Q: How does the starting antibody Fv sit on its target, a CdiI immunity protein domain-containing protein from Paludifilum halophilum?

Target: MCDQEKIKDEMFDFLASEFHQDIESPEEALQELIRESDYIVLDNTLKFIKKFLELKISQEEKSEFIKEHACIYFPAIGMTPLEWLKKIATDLEQSVKVKKAEEKGR

Starting design: VH: EVQLVESGGGLVQPGGSLRLSCAASGFPVRKVDMHWVRQAPGKGLEWVGLIRPYKGKIIYDPKFQDRATISADNSKNTAYLQMNSLRAEDTAVYYCARMYNKLLAYWGQGTLVTVSS VL: DIQMTQSPSSLSASVGDRVTITCRASRDISNRLNWYQQKPGKAPKVLIYYAKFLEEGVPSRFSGSGSGTDYTLTISSLQPEDFATYYCLQDYSYPWTFGQGTKVEIK

Here is the predicted structure of the unmutated complex.
């Protein structure tokens, strides 16, 4: 059996650490994470986000998990919890590509 | 099902101390922010403070900071509010509440503390 | 500390009336304003968050508006079950602070 509880624990640690009650905004918190992290850290983050999205639990269960652990007013940003998390994954993927290119001497 | 149950209220003399408990079920206390809010009889709501057990962070309203202690015990799934040097104006119903979706969405029933000389 | 001044402190209105309650912050709170309803002997219940968004299960006759320092809760057509005390809460800055409350009585 896949380590569903380990994936959830990693996801909890990420959401509670990066999207806590005291952030200025979700977008600013994401940009700070990208600025402060090397591409290896961001790529590892992206990998467990993808594993969470692929879990064999309902979409409702995934949404409730995100709402429970991320301090975000989702209607205010115009996204559902799952839409937001998928956008986060897309932004991280792009940032990994950019940072990798910069590391290799571009 | 998410449930919060406060206990430990009662009658205490001025200058005394009390420890209130907030027993939680349906979620692990270590993974959420837990808040304490009080309400004097016939009066409004007053925020006391919070604990973020995951990060070890505790924040108080400054007017309580030198005589209140908020804590949590993960093995008992319980948050605590210790109040010392109690005064008549500390007479209130004390609520615990948990954060959900950036809101105080789940509350206990409250426990009454009466401070009388 | 951010002071929240709520008005009126009480009001009486008839079923079907439009009711407005205001909350003023001592400085800009950037829409970090929530509205709570409390019935006697019960814990508070959230109605409105981030100034204007309705919590799930709350009737659409409730609405919130405002920005900066001035915020309003509106009940478009007052119902008998809306007899309660209403509080605003700012969660912009610690310590979090509530308004002093508005008691709504049905005539």
């Amino acid at each position: 059996m896949c380590d569903q509880e380990k994936i959830k624990d990693e996801m909890f640690d990420f959401l509670a650490s990066e999207f806590h009650q005291d952030i200025e905004s979700p977008e600013e918190a994401l940009q700070e994470l990208i600025r402060e992290s090397d591409y290896i850290v961001l790529d590892n983050t992206l990998k467990f986000i993808k594993k969470f999205l692929e879990l064999k639990i309902s979409q409702e269960e995934k949404s409730e998990f995100i709402k429970e652990h991320a301090c975000i007013y989702f209607p205010a940003i115009g996204m559902t919890p799952l839409e937001w998390l998928k956008k986060i994954a897309t932004d991280l993927e792009q940032s990994v590509k950019v940072k990798k290119a910069e590391e290799k001497g571009r | 099902e998410v449930q919060l149950v406060e206990s430990g209220g009662g009658l205490v003399q001025p200058g005394g101390s009390l420890r209130l408990s907030c027993a939680a079920s349906g979620f692990p206390v270590r993974k959420v922010d837990m808040h304490w809010v009080r309400q004097a009889p016939g009066k409004g709501l007053e925020w006391v403070g919070l604990i973020r057990p995951y990060k070890g962070k505790i924040i108080y309203d400054p007017k309580f900071q030198d005589r209140a202690t908020i804590s949590a015990d993960n093995s008992k799934n319980t948050a605590y509010l210790q109040m010392n040097s109690l005064r008549a104006e500390d007479t209130a119903v004390y609520y615990c509440a948990r954060m959900y979706n950036k809101l105080l969405a789940y509350w206990g029933q409250g426990t009454l503390v009466t401070v009388s000389s | 500390d951010i002071q929240m001044t709520q008005s009126p402190s009480s009001l009486s209105a008839s079923v079907g009336d439009r009711v407005t309650i205001t909350c003023r912050a001592s400085r800009d709170i950037s829409n970090r304003l929530n509205w709570y309803q409390q019935k006697p002997g019960k814990a508070p219940k959230v109605l409105i968050y981030y100034a204007k968004f309705l919590e799930e299960g709350v009737p659409s006759r409730f609405s919130g508006s405002g920005s900066g320092t001035d915020y309003t809760l509106t009940i478009s057509s007052l119902q008998p079950e809306d007899f309660a005390t209403y509080y605003c809460l700012q969660d912009y800055s610690y310590p979090w602070t509530f308004g002093q409350g508005t008691k709504v009585e049905i005539k």

A: All structures and binding effects here are computed, not measured. Numbering is sequential along each chain; H: and L: mark the antibody's heavy and light chains, and unprefixed residues are the target's.

H:Arg52, H:Lys57 and L:Tyr94 converge on Asp22 in a target loop. CDR-H3 runs along Glu64, Lys67 and Glu68 to Tyr73, which light-chain residues also surround. H:Lys31 and H:Tyr54 cover helical Phe12.

Q: H:Lys31 forms a salt bridge with Asp9 and touches Phe12 and His69. Does H:Lys31Phe leave affinity intact?

A: No, predicted affinity drops, so the starting design remains the baseline, the best so far. No reliable pose emerges, leaving the cause uncertain.

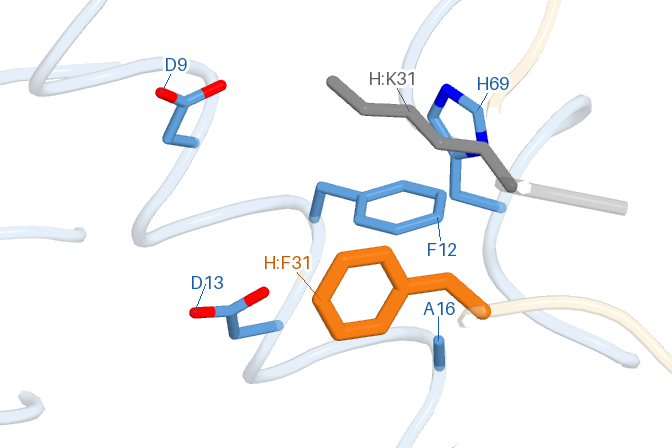
H:Lys31Phe near Asp9, Phe12 and His69, with the old side chain gray, the new orange and target residues blue. Each close-up shows one of several predicted models, with close polar atoms joined by dashes; some don't hold up in repeat predictions, and the text doesn't count them.

Q: H:Asn101 shares a backbone hydrogen bond with Lys67. Does H:Asn101Gln favour or disfavour binding?

A: It favours predicted binding and joins the baseline. Glutamine rests against Lys67 in place of that bond, H:Tyr100 gains packing with Glu64, and H:Lys102 leaves Ile72. The longer side chain may fit this helix better.

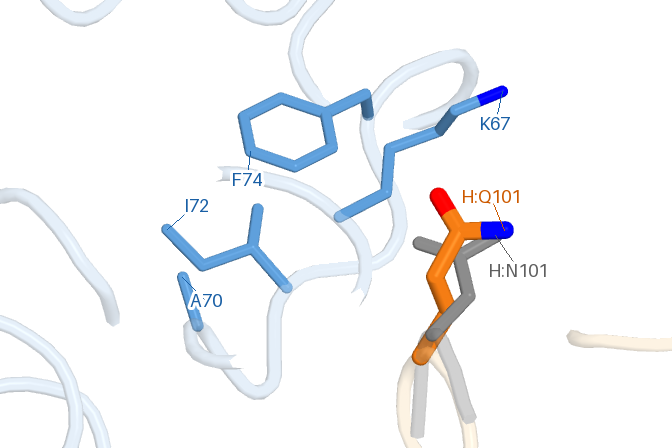
H:Asn101Gln beside Lys67 and Ile72.

Q: H:Gln101 touches Lys67, while L:Tyr94 lies against Asp22 and hydrogen-bonds to it. Is the candidate with H:Gln101Asp and L:Tyr94Asn a better binder than the baseline?

A: No, it is predicted to be far poorer and is dropped. Its placement is uncertain, and neither mutation can be blamed separately.

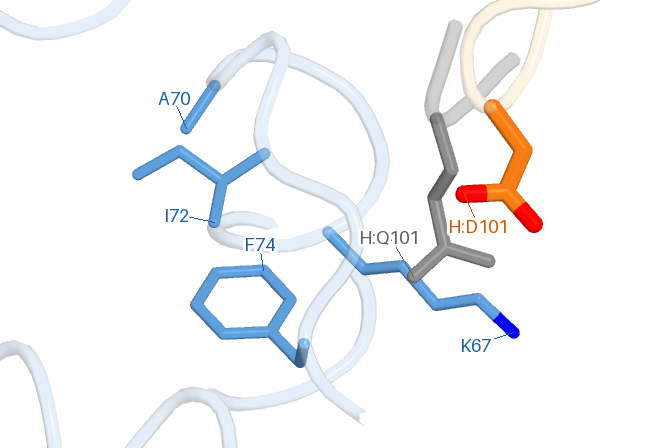
H:Gln101Asp near Lys67, Ala70 and Phe74.

Q: H:Leu103, in CDR-H3, leans on Tyr73. Does H:Leu103Trp help, hurt or make no difference?

A: It hurts predicted binding badly, so leucine stays. The large indole may crowd Tyr73, though there is no trustworthy pose to confirm that.

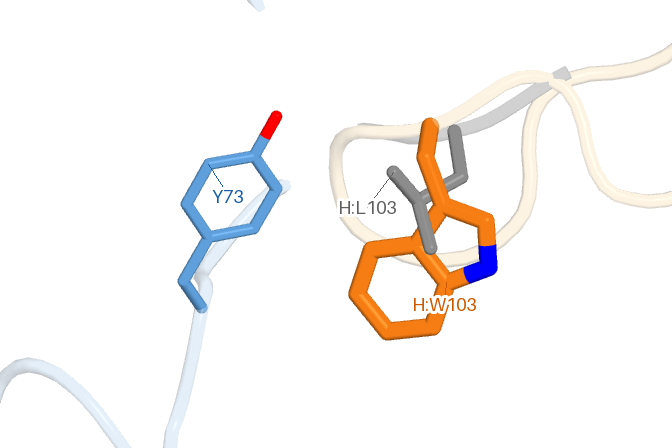
H:Leu103Trp beside Tyr73.

Q: H:Tyr54, in CDR-H2, covers Phe12 and Ala16. Does H:Tyr54Phe weaken the interaction?

A: No, the modelled interaction is essentially unaffected, and the baseline keeps tyrosine. Phenylalanine retains those contacts and adds Asp13 and Ser17, while contacts around Tyr73 shuffle. The hydroxyl appears dispensable.

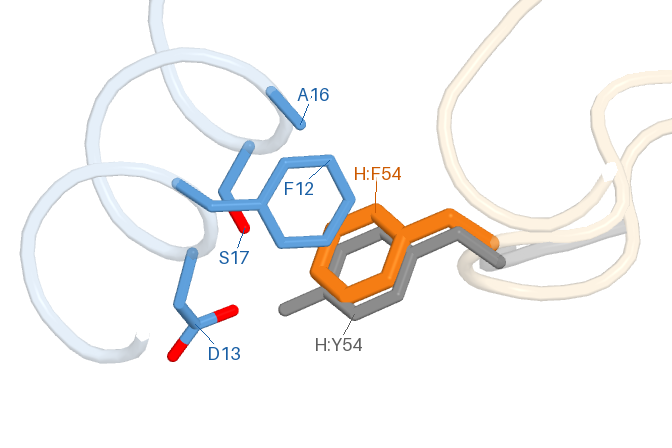
H:Tyr54Phe with Phe12, Asp13, Ala16 and Ser17.

Q: Neighbouring H:Lys55 only grazes Ser17. What consequence does H:Lys55Leu have for binding?

A: Predicted binding becomes stronger, and the mutation is kept. Leucine settles against Ser17 and His20, probably burying surface better than a flexible, charged lysine. Elsewhere, Tyr73 gains contact with L:Phe53 but loses H:Lys102 and its hydrogen bond with L:Asp91.

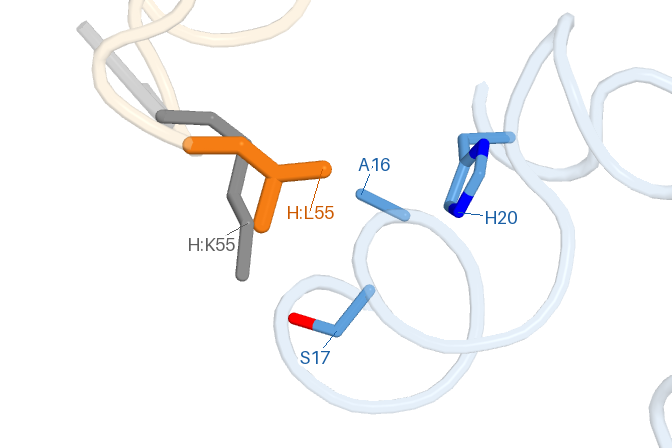
H:Lys55Leu near Ser17 and His20.

Q: L:Tyr94, in CDR-L3, offers Asp22 packing and a hydrogen bond. Does L:Tyr94Ala leave affinity intact?

A: No, computed affinity falls, so tyrosine stays. Alanine makes no lasting target contact, presumably because a methyl group has neither the reach nor a hydrogen-bond donor.

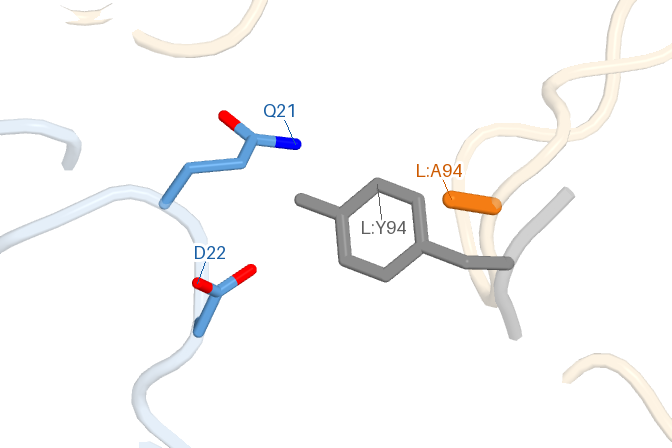
L:Tyr94Ala beside Gln21 and Asp22.

Q: L:Phe53, in CDR-L2, lies across Tyr73, Pro75 and Ala76. Does L:Phe53Asp favour or disfavour binding?

A: It strongly disfavours predicted binding and is discarded. Aspartate touches and hydrogen-bonds to Tyr73 but loses Pro75 and Ala76. H:Tyr100 also loses packing, and H:Lys102 its bond to Gln21. A carboxylate, costly to strip of water, probably suits this nonpolar patch poorly.

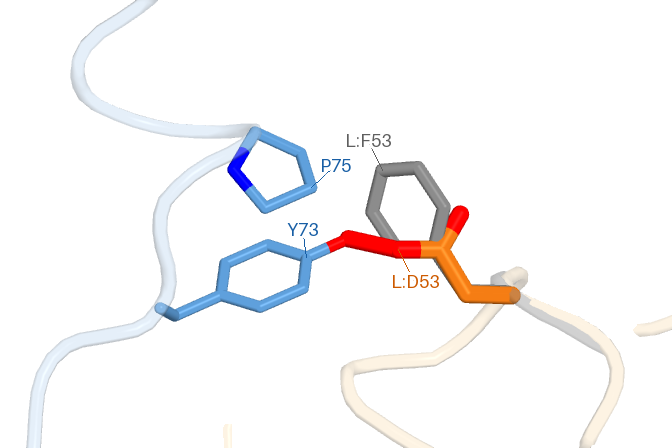
L:Phe53Asp near Tyr73 and Pro75, with the old binder overlaid on the new pose.

Q: H:Tyr100 hydrogen-bonds to Glu64 and lies along it, Lys67 and Glu68. Is the H:Tyr100Arg candidate a better binder than the baseline?

A: No, it is expected to be poorer, and the baseline stands. Arginine forms salt bridges with Glu64 and Glu68 but comes close to positive Lys67. That repulsion and the lost ring packing may outweigh the new attraction.

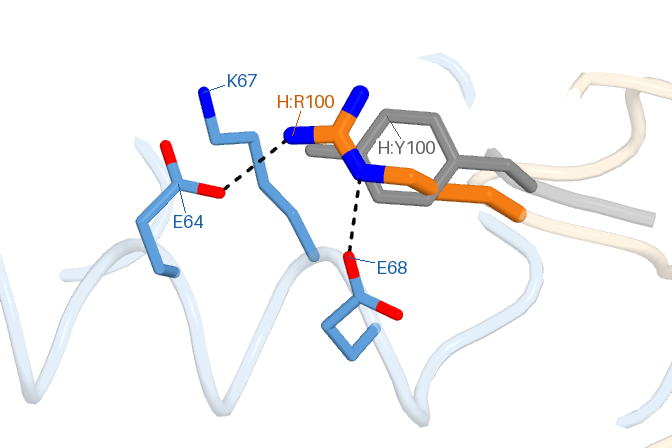
H:Tyr100Arg among Glu64, Lys67 and Glu68.

Q: H:Gln101 meets Lys67, while H:Lys102 touches Cys71 and hydrogen-bonds to the Gln21 backbone. How does H:Gln101Asn with H:Lys102Gly rate: helpful, harmful or neutral?

A: Very harmful to predicted binding, so neither is kept. Asparagine touches Lys67 and restores the backbone bond, while glycine bonds to Tyr73 through its backbone and loses Gln21 and Cys71. Glycine might also loosen the loop, but this candidate cannot separate the mutations' effects.

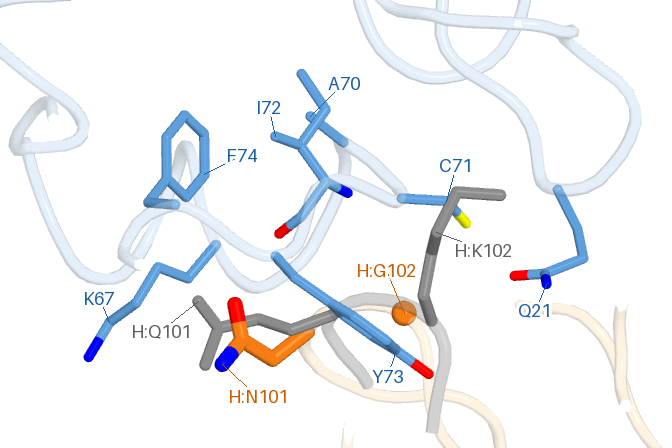
H:Gln101Asn and H:Lys102Gly near Gln21, Lys67, Cys71 and Tyr73.

Q: H:Leu103 and the framework residue L:Tyr49 both flank Tyr73. Does H:Leu103Tyr with L:Tyr49Met weaken the interaction?

A: No, the modelled interaction tightens, and both enter the baseline. Each new residue still contacts Tyr73, while H:Tyr100 loses Glu68, so the contacts alone don't explain the gain. A new ring paired with flexible methionine may fit more snugly, but neither earns the credit alone.

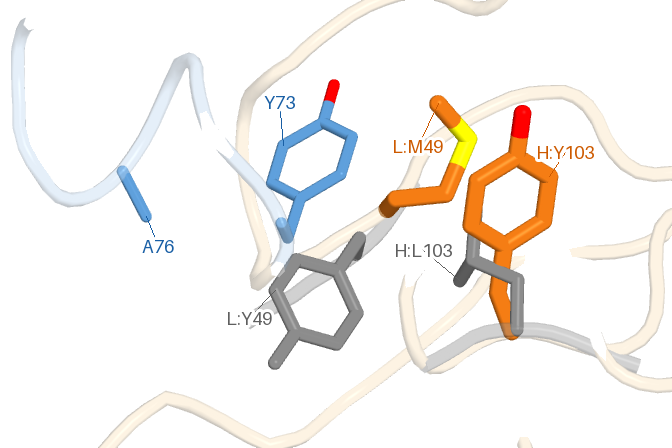
L:Tyr49Met and H:Leu103Tyr with Tyr73 and Ala76.

Q: H:Arg52, in CDR-H2, forms a salt bridge with Asp22, the hydrogen-bond partner of L:Tyr94. What consequence does H:Arg52Val with L:Tyr94Leu have?

A: Predicted binding becomes much weaker, and both are dropped. Valine merely brushes Gln21, and leucine skims Gln21 and Asp22. Taking polar partners away from Asp22 probably costs more than contacts gained elsewhere repay.

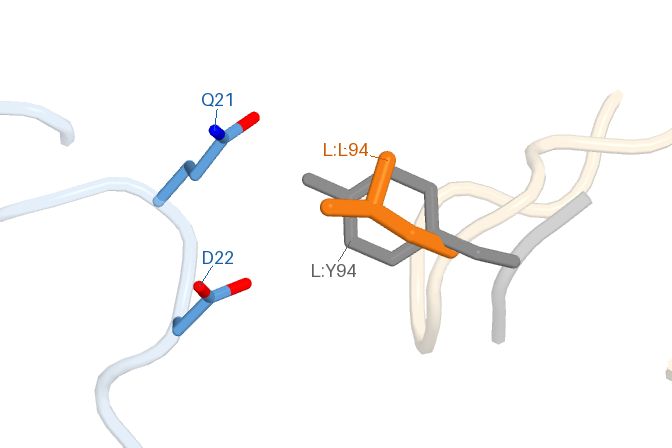
L:Tyr94Leu beside Gln21 and Asp22.

Q: In this baseline, H:Lys31 touches Phe12 and His69 without the Asp9 salt bridge. Does H:Lys31Tyr leave affinity intact?

A: No, predicted affinity drops sharply, so lysine stays. Tyrosine keeps the same contacts, which leaves the loss unexplained. Since phenylalanine also fares poorly, this CDR-H1 position may prefer a slender or positive side chain.

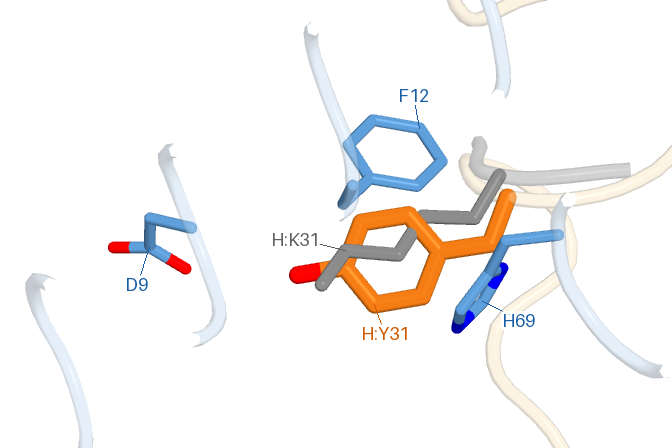
H:Lys31Tyr near Asp9, Phe12 and His69.

Q: H:Lys102 engages the Gln21 backbone and Cys71, and L:Phe53 covers Tyr73, Pro75 and Ala76. Does H:Lys102Ser with L:Phe53Trp favour or disfavour binding?

A: It is predicted to do neither, and the baseline is unchanged. Serine hydrogen-bonds to Gln21 and touches Cys71, tryptophan covers the same patch as phenylalanine, and H:Tyr100 regains Glu68. Each replacement seems to do its predecessor's job, although opposing effects could cancel.

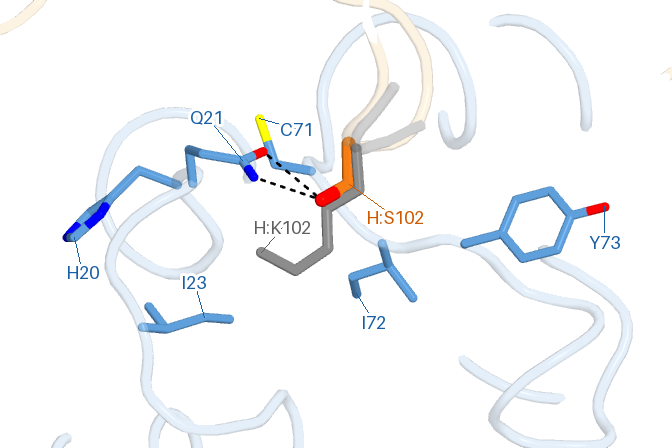
H:Lys102Ser near Gln21 and Cys71.

Q: H:Gln101 still rests against Lys67. Is the candidate with H:Gln101Asn alone a better binder than the baseline?

A: No, it is predicted to be far poorer, so glutamine stays. Asparagine makes only glancing contact with Lys67, Ile72, Tyr73 and Phe74, and H:Lys102 loses its bond to the Gln21 backbone. Glutamine's extra methylene may help seat the loop, consistent with its earlier benefit.

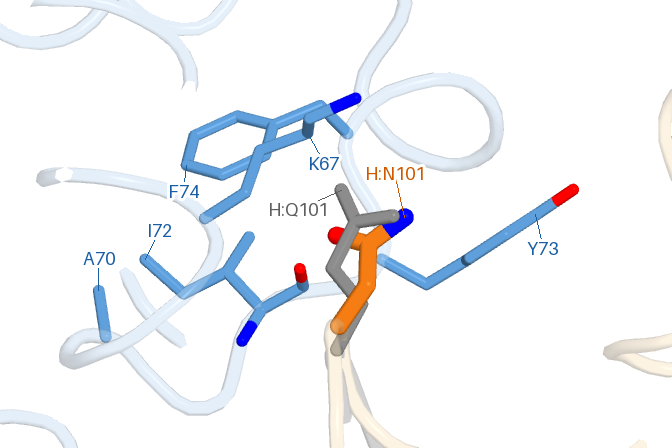
H:Gln101Asn near Lys67, Ile72, Tyr73 and Phe74.

Q: Which design is best overall?

A: The one carrying H:Lys55Leu, H:Asn101Gln, H:Leu103Tyr and L:Tyr49Met. It is predicted to bind far better than the start, with a confidently modelled interface.

Final design: VH: EVQLVESGGGLVQPGGSLRLSCAASGFPVRKVDMHWVRQAPGKGLEWVGLIRPYLGKIIYDPKFQDRATISADNSKNTAYLQMNSLRAEDTAVYYCARMYQKYLAYWGQGTLVTVSS VL: DIQMTQSPSSLSASVGDRVTITCRASRDISNRLNWYQQKPGKAPKVLIMYAKFLEEGVPSRFSGSGSGTDYTLTISSLQPEDFATYYCLQDYSYPWTFGQGTKVEIK

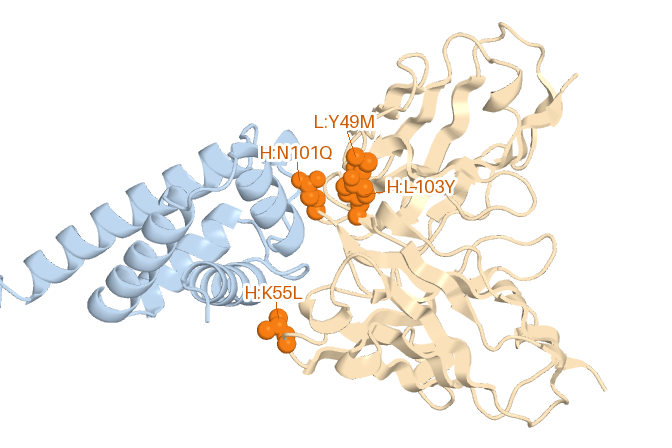
The whole final complex, with the target pale blue, the binder pale orange and side chains that differ from the start as orange spheres.

Q: What does this target want from a binder?

A: The predictions favour close packing around Tyr73, Pro75 and Ala76: H:Tyr103 paired with L:Met49, and an aromatic ring at L:53. Along the helix bearing Glu64 and Lys67, they favour H:Tyr100 and H:Gln101. Near Phe12 they prefer lysine at H:31 and accept tyrosine or phenylalanine at H:54, with leucine at H:55 against Ser17 and His20.

The Gln21 and Asp22 loop appears to want polar partners, supplied by H:Arg52, L:Tyr94 and a hydrogen-bonding side chain at H:102. H:Arg98, L:Tyr50 and L:Trp96 also contact the target, but their importance is untested.

The predictions argue against aromatics at H:31, tryptophan at H:103, a shorter side chain at H:101, aspartate at L:53 and removing Asp22's partners. They also disfavour trading the H:Tyr100 ring for arginine, even though new salt bridges form.